Designing a minibinder for a MerR-type protein

The target is an HTH merR-type domain-containing protein from Lactobacillales.

Target sequence: MEYLIGDVAKKMDINASAIRFYDKKGLLPFVKRDEAGRRKFEQQDMNFLEVIDCLKKSGVPVKDIAHFVRLCMEGDGTLQERYDYLDNEEKDLEQKIADMNDKLAFLRFKKWYYKTSVEAGTEKIHFVPGQNLVAPDTKDKYQAELKKVDDVHDLIDFK

Starting binder: MDEFERRAEELMRDMDEVMRSPPEGFEEKFRELRRRLREFIEFAKKYKGLDKKRREWLTRQVKYRFQLLEKRVESLKELERS

This is the structural model for those sequences.
Amino acid sequence: MEYLIGDVAKKMDINASAIRFYDKKGLLPFVKRDEAGRRKFEQQDMNFLEVIDCLKKSGVPVKDIAHFVRLCMEGDGTLQERYDYLDNEEKDLEQKIADMNDKLAFLRFKKWYYKTSVEAGTEKIHFVPGQNLVAPDTKDKYQAELKKVDDVHDLIDFK
Amino acid sequence: MDEFERRAEELMRDMDEVMRSPPEGFEEKFRELRRRLREFIEFAKKYKGLDKKRREWLTRQVKYRFQLLEKRVESLKELERS
């Protein structure tokens, strides 16, 4: 059974504009045209389209998606290569998540620092006594307080 | 399992685990993994078992994971300077 782009968009819940974009970028080499020039999709093409849409929404570069589609079209002989590619993409994404979590943890520490300073009326509560220098154990004190709460926001937000 | 594969896979598994760990103590774990990478590279120079293409592929995977750890260390250092 063959489908036109509007049928595919409804069936797959993918915007027709996104499907046209994929085609423009060369990601749909398996799609054919009818005599009227309309894109014709076969049932098996839905599997390729699902993979393409998933990878694009996950932030995979268009060049890499095109390569992945070529591997899919080559058949089972490329299954290991496809897995290895996705494994690398997972590791890349895990590193980016770790970076964002590190930034969030840094900001939460700073929120605690200034919340406690506001409550005390001075940030000197965090200084080495008699100096204009933040005490080197200030972060350790924060971490100790963090262990006492179930929700970090109980520690770092004003009530 | 071949000794080269065993060492490479163990190191990669540990690198992946450290990447998922919190930022506290990360630099110490990173330095230990860097030391283990150097030891693995020296082992790889001397090792003659296993297919050469397989050894090269595994070495690239180990090095790639370490590059990701390096990116995280650099990001952490940048945060500490700001």
């Amino acid at each position: 059974m063959e489908y036109l782009i509007g049928d595919v968009a409804k069936k797959m819940d993918i915007n027709a504009s996104a499907i046209r974009f994929y085609d423009k970028k060369g990601l749909l080499p398996f799609v054919k045209r009818d005599e009227a020039g309309r894109r014709k999709f076969e049932q098996q093409d839905m599997n390729f389209l699902e993979v393409i849409d998933c990878l694009k929404k996950s932030g995979v570069p268009v060049k890499d998606i095109a390569h992945f589609v070529r591997l899919c079209m080559e058949g089972d002989g490329t299954l290991q290569e496809r897995y290895d590619y996705l494994d690398n993409e997972e590791k890349d994404l895990e590193q980016k998540i770790a970076d964002m979590n590190d930034k969030l943890a840094f900001l939460r520490f700073k929120k605690w620092y200034y919340k406690t300073s506001v409550e005390a009326g001075t940030e000197k509560i965090h200084f080495v006594p008699g100096q204009n220098l933040v005490a080197p154990d200030t972060k350790d004190k924060y971490q100790a307080e963090l262990k006492k709460v179930d929700d970090v926001h109980d520690l770092i937000d004003f009530k | 399992m071949d000794e080269f594969e065993r060492r490479a896979e163990e190191l990669m598994r540990d690198m992946d685990e450290v990447m998922r760990s919190p930022p506290e103590g990360f630099e110490e774990k990173f330095r230990e993994l860097r030391r283990r990478l150097r030891e693995f590279i020296e082992f790889a120079k001397k090792y003659k078992g296993l297919d050469k293409k397989r050894r090269e592929w595994l070495t690239r995977q180990v090095k790639y994971r370490f590059q990701l750890l390096e990116k995280r260390v650099e990001s952490l250092k940048e945060l500490e300077r700001s």

Every structure and binding outcome here is a computed prediction, not a measurement.

1. In the binder's third helix, Tyr64 rests against target Asn88, and Lys71 against target Gln95. What happens with Tyr64Asn and Lys71Ser? Result: The pair is expected to hurt badly, and no reliable bound arrangement emerges. The shorter side chains may fail to reach their partners, though either substitution could be responsible.

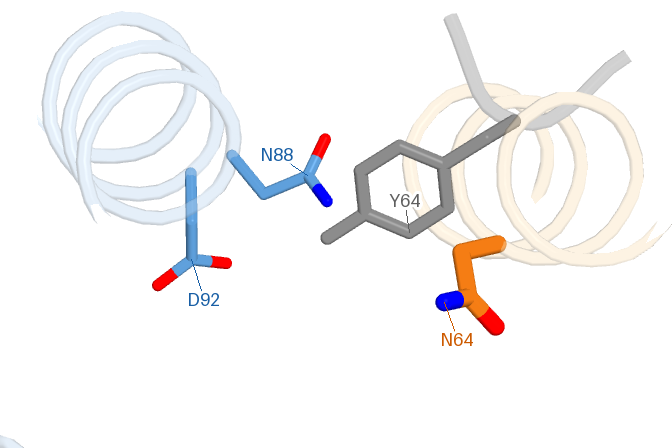
Tyr64Asn near target Asn88 and Asp92, with the old side chain gray, the new one orange and target residues blue. In every panel, a dashed line is a polar contact in that particular model; a bond that most other predictions lack is treated as absent in the text.

2. Binder Leu68 lies against target Lys91 and Gln95, while Ser75 grazes target Asp99. How do Leu68Ile and Ser75Arg fare? Result: The predicted effect is strongly negative, leaving the binder's placement uncertain. Isoleucine branches closer to the backbone and may fit poorly, or arginine may be too bulky despite the nearby acid.

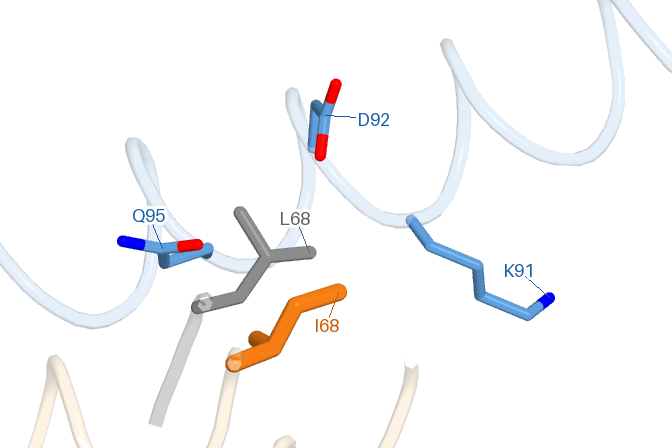
Leu68Ile beside target Lys91, Asp92 and Gln95.

3. Binder Arg20 and Arg72 form salt bridges with target Glu94 and Asp102, respectively. Binder Leu76 and Leu79 also touch that aspartate, with Leu79 extending to target Lys103 and Phe106. What follows from Arg20Ala, Arg72Gln, Leu76Arg and Leu79Tyr? Result: The set is predicted to be very harmful, with no convincing complex. Removing two salt bridges is a plausible cause.

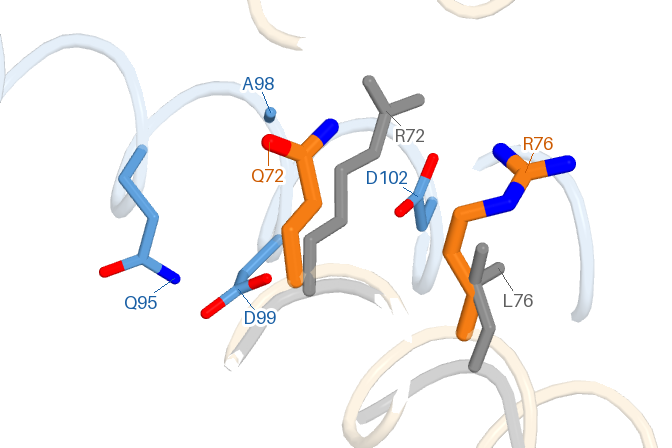
Arg72Gln and Leu76Arg, overlaid on the earlier pose, near target Ala98, Asp99 and Asp102.

4. Binder Met19 and Leu68 both meet target Gln95, Arg20 pairs with target Glu94, and Lys52 has no steady partner. What about Met19Phe, Arg20Glu, Lys52Pro and Leu68Arg? Result: This variant is expected to hurt greatly, and it finds no dependable position. It may set like charges against target Glu94 and Lys91, while proline could disrupt the binder's helix.

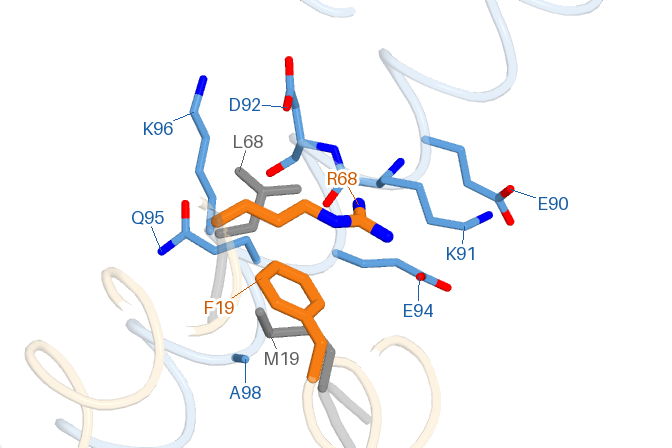
Leu68Arg and Met19Phe, overlaid on the earlier pose, near target Lys91, Glu94 and Gln95.

5. Binder Met19, Leu68 and Leu79 supply nonpolar contacts along the target from Lys91 to Phe106, and binder Gln61 brushes target Asn88. How does the design respond to Met19Arg, Gln61Gly, Leu68Ile and Leu79Gln? Result: The predicted effect is sharply negative, with no clear binding mode. Two nonpolar side chains become polar and glycine tends to loosen helices, so several causes are possible.

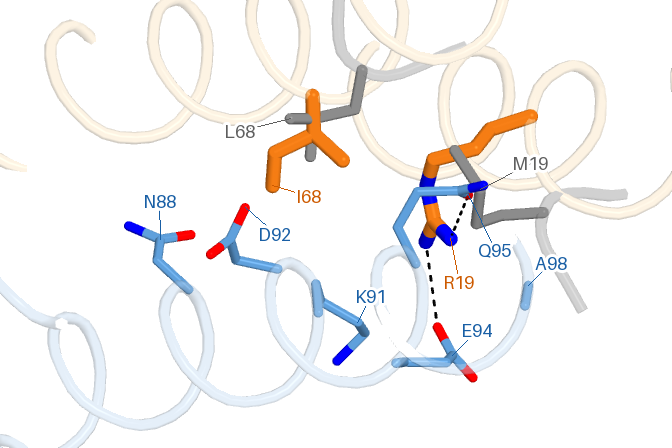
Leu68Ile and Met19Arg near target Lys91, Gln95 and Ala98.

6. Binder Arg72 and Leu79 both contact target Asp102. What do Arg72Asp and Leu79Asp do? Result: They are predicted to be highly harmful, and the binder cannot be placed reliably. The target's aspartate probably repels the new acids, which also offer less surface for packing.

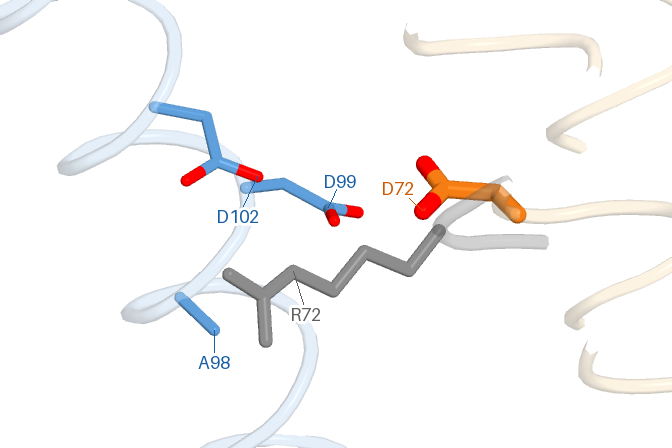
Arg72Asp near target Ala98, Asp99 and Asp102.

7. Pro23, in a binder loop, only skims target Asp102 and Ala105. Does Pro23Ile matter? Result: It is predicted to be harmless but brings no clear gain, so it is not kept. Isoleucine settles against target Asp102, though a nonpolar contact with a charged residue may be worth little here.

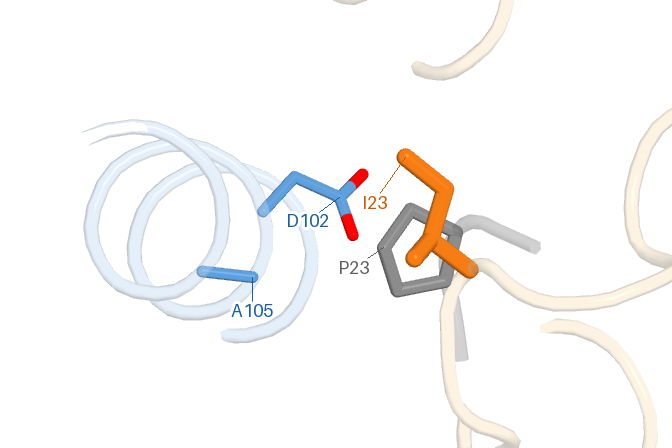
Pro23Ile beside target Asp102 and Ala105.

8. Binder Arg72 lies across target Ala98 and bridges to target Asp102. What is the effect of Arg72Ile alone? Result: It is expected to hurt severely, leaving no trustworthy pose. Isoleucine has neither arginine's reach nor its charge, which suggests that this salt bridge is an anchor. Losing it could also account for variants 3 and 6.

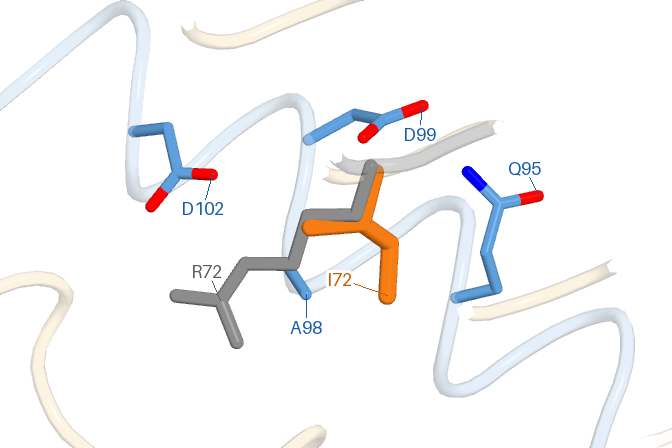
Arg72Ile, overlaid on the earlier pose, near target Ala98 and Asp102.

9. Binder Glu9 makes no lasting contact, Gln61 and Tyr64 sit by target Asn88, and Ser75 is near target Asp99. How do Glu9Arg, Gln61Arg, Tyr64Lys and Ser75Arg perform? Result: The predicted effect is negative, and the docking is uncertain. Ser75Arg, shared with variant 2, is a suspect, but it is never tested alone.

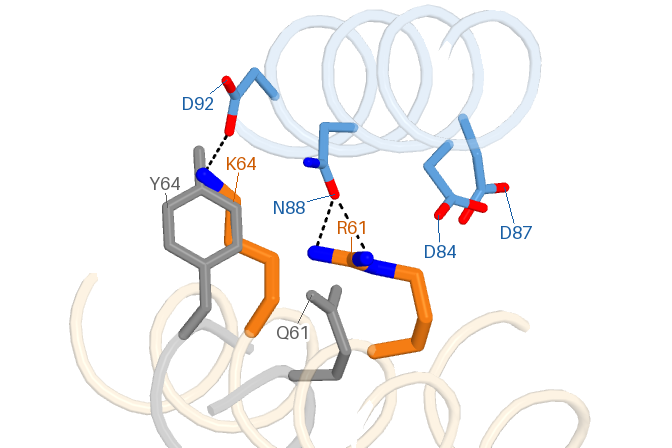
Tyr64Lys and Gln61Arg near target Asp84, Asp87, Asn88 and Asp92.

10. Binder Ser75 scarcely reaches target Asp99. What comes of Ser75Asn? Result: It is expected to help, and this variant replaces the starting design as the running best. Asn75 rests against target Asp99 and forms a hydrogen bond with it. The slightly longer side chain apparently spans a gap that serine leaves open.

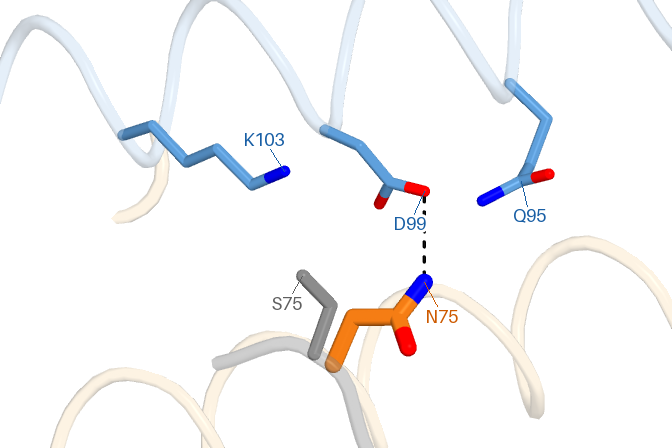
Ser75Asn near target Gln95, Asp99 and Lys103.

11. In the running best, Gln61 lightly touches target Asp87 and Asn88, and Leu79 lies against target Asp102, Lys103 and Phe106. What do Gln61Arg and Leu79Met bring? Result: The pair is predicted to be helpful, and both join Asn75 in the running best. Arg61 gains a salt bridge to target Asp87, while Met79 keeps leucine's partners. The new charge pair is the likelier explanation, although neither substitution is isolated.

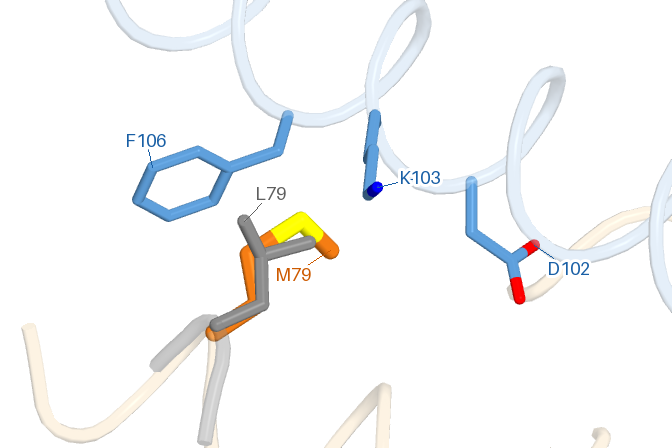
Leu79Met beside target Asp102, Lys103 and Phe106.

12. Binder Glu24, Trp57 and Tyr64 now hydrogen-bond to target Gln143, Asp84 and Asp92, respectively, and Met79 touches target Asp102, Lys103 and Phe106. What happens with Glu24Ser, Trp57Arg, Tyr64Arg and Met79Trp? Result: The predicted effect is strongly negative. Arg57 and Arg64 form salt bridges with target Asp84 and Asp92, but Ser24 nearly loses target Gln143, and Trp79 loses target Asp102. Position 64 also stops touching target Asn88. These losses, or tryptophan's bulk, may outweigh the new bridges.

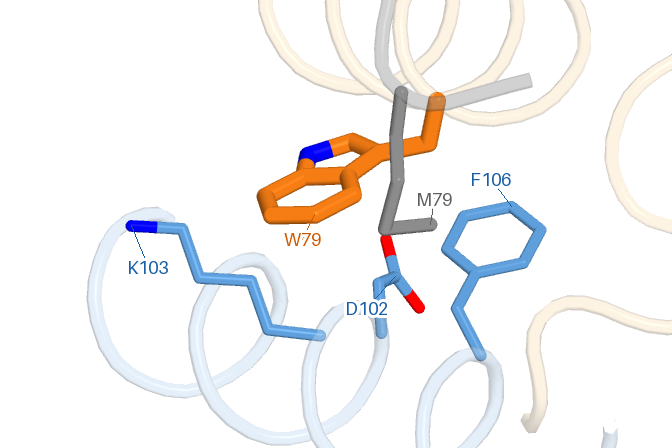
Met79Trp beside target Asp102, Lys103 and Phe106.

13. Binder Tyr64 contacts target Asn88 and Asp92, while Arg65 bridges to target Asp87 and leans on target Lys91 despite their like charges. How do Tyr64Leu and Arg65Thr fare? Result: They are expected to hurt substantially, and no well-defined complex remains. Leucine cannot make tyrosine's hydrogen bond, and threonine is short and uncharged, so lost polar contacts are a likely cause.

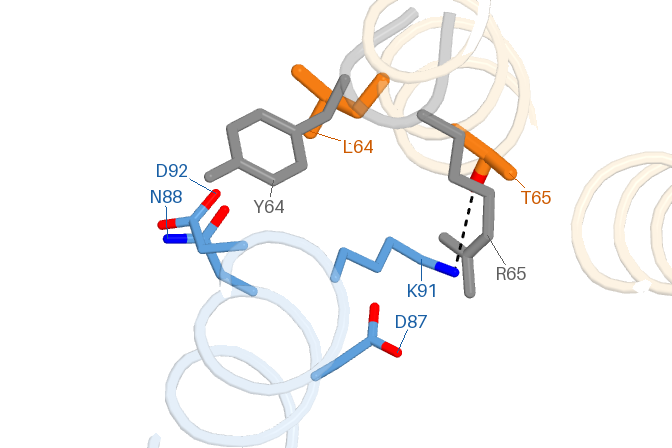
Arg65Thr and Tyr64Leu near target Asp87, Asn88, Lys91 and Asp92.

14. Binder Trp57 and Tyr64 hydrogen-bond to target Asp84 and Asp92, Val73 has no steady target contact, and Met79 meets target Asp102, Lys103 and Phe106. What about Trp57Arg, Tyr64Lys, Val73Leu and Met79Leu? Result: The predicted effect is positive, and all four enter the running best. Arg57 touches target Gln80 and bridges to target Asp84, while Lys64 bridges to target Asp92. Leu79 keeps the same partners, Leu73 gains none, and binder Arg20 loses its bridge to target Glu94. Matching the target's acids probably explains the gain. Variant 12 makes similar bridges, which hints that its trouble lies at position 24 or 79.

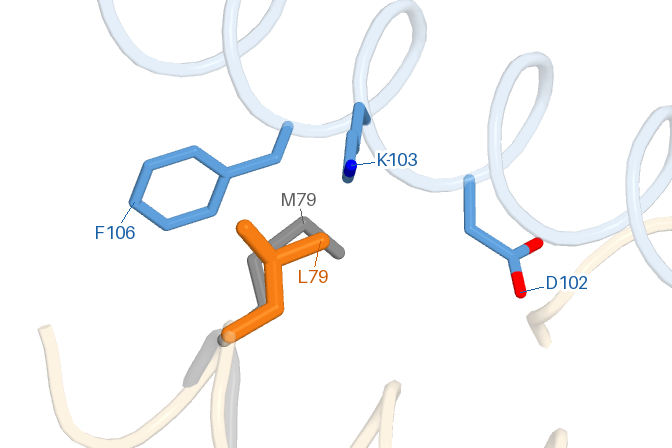
Met79Leu beside target Asp102, Lys103 and Phe106.

15. Binder Asp16, Arg57, Lys64 and Arg72 form salt bridges with target Lys91, Asp84, Asp92 and Asp102, respectively. What follows from Asp16Gly, Arg57Ser, Lys64Arg and Arg72Tyr? Result: The set is predicted to be very harmful, with no credible bound position. Three bridging charges disappear, and variant 8 suggests that losing Arg72 could be enough.

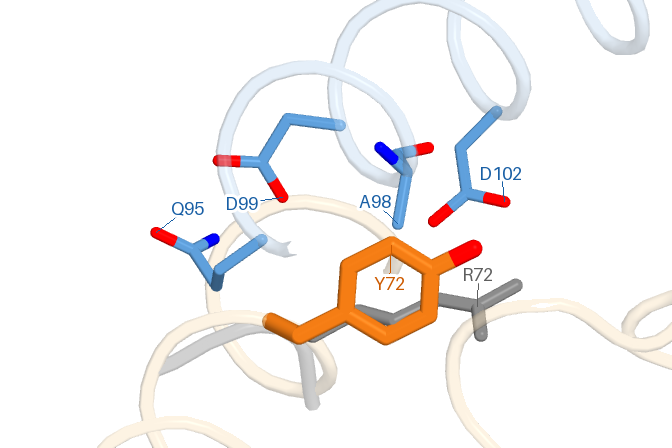
Arg72Tyr, overlaid on the earlier pose, near target Ala98 and Asp102.

The overall best is variant 14, which is predicted to bind far better than the starting design. It carries Trp57Arg, Gln61Arg, Tyr64Lys, Val73Leu and Ser75Asn, with position 79 back at leucine.

Final binder: MDEFERRAEELMRDMDEVMRSPPEGFEEKFRELRRRLREFIEFAKKYKGLDKKRRERLTRRVKKRFQLLEKRLENLKELERS

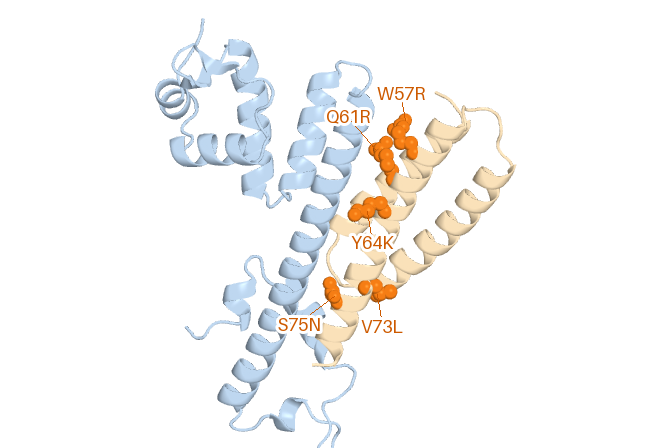
The final complex, with the target pale blue, the binder pale orange and side chains that differ from the start as orange spheres.

The predictions favor a binder whose third helix lines up long, positive side chains with the target's aspartates: Arg57, Arg61 and Arg65 for target Asp84 and Asp87, Lys64 for target Asp92, and Arg72 for target Asp102. They also favor a compact hydrogen-bonding residue, Asn75, opposite target Asp99. The evidence is clearest for Arg72 and Asn75, since each position is tested alone.

The favored design also keeps nonpolar Met19 and Leu68 against target Gln95, and leucine at 79 against target Phe106, where methionine also appears acceptable. Binder Asp16 and Glu24 add polar links to target Lys91 and Gln143. The predictions argue against replacing Arg72 and, less certainly because the substitutions come in groups, against changing Leu68, shortening Arg65, or putting arginine at 75 or a polar or aromatic residue at 79.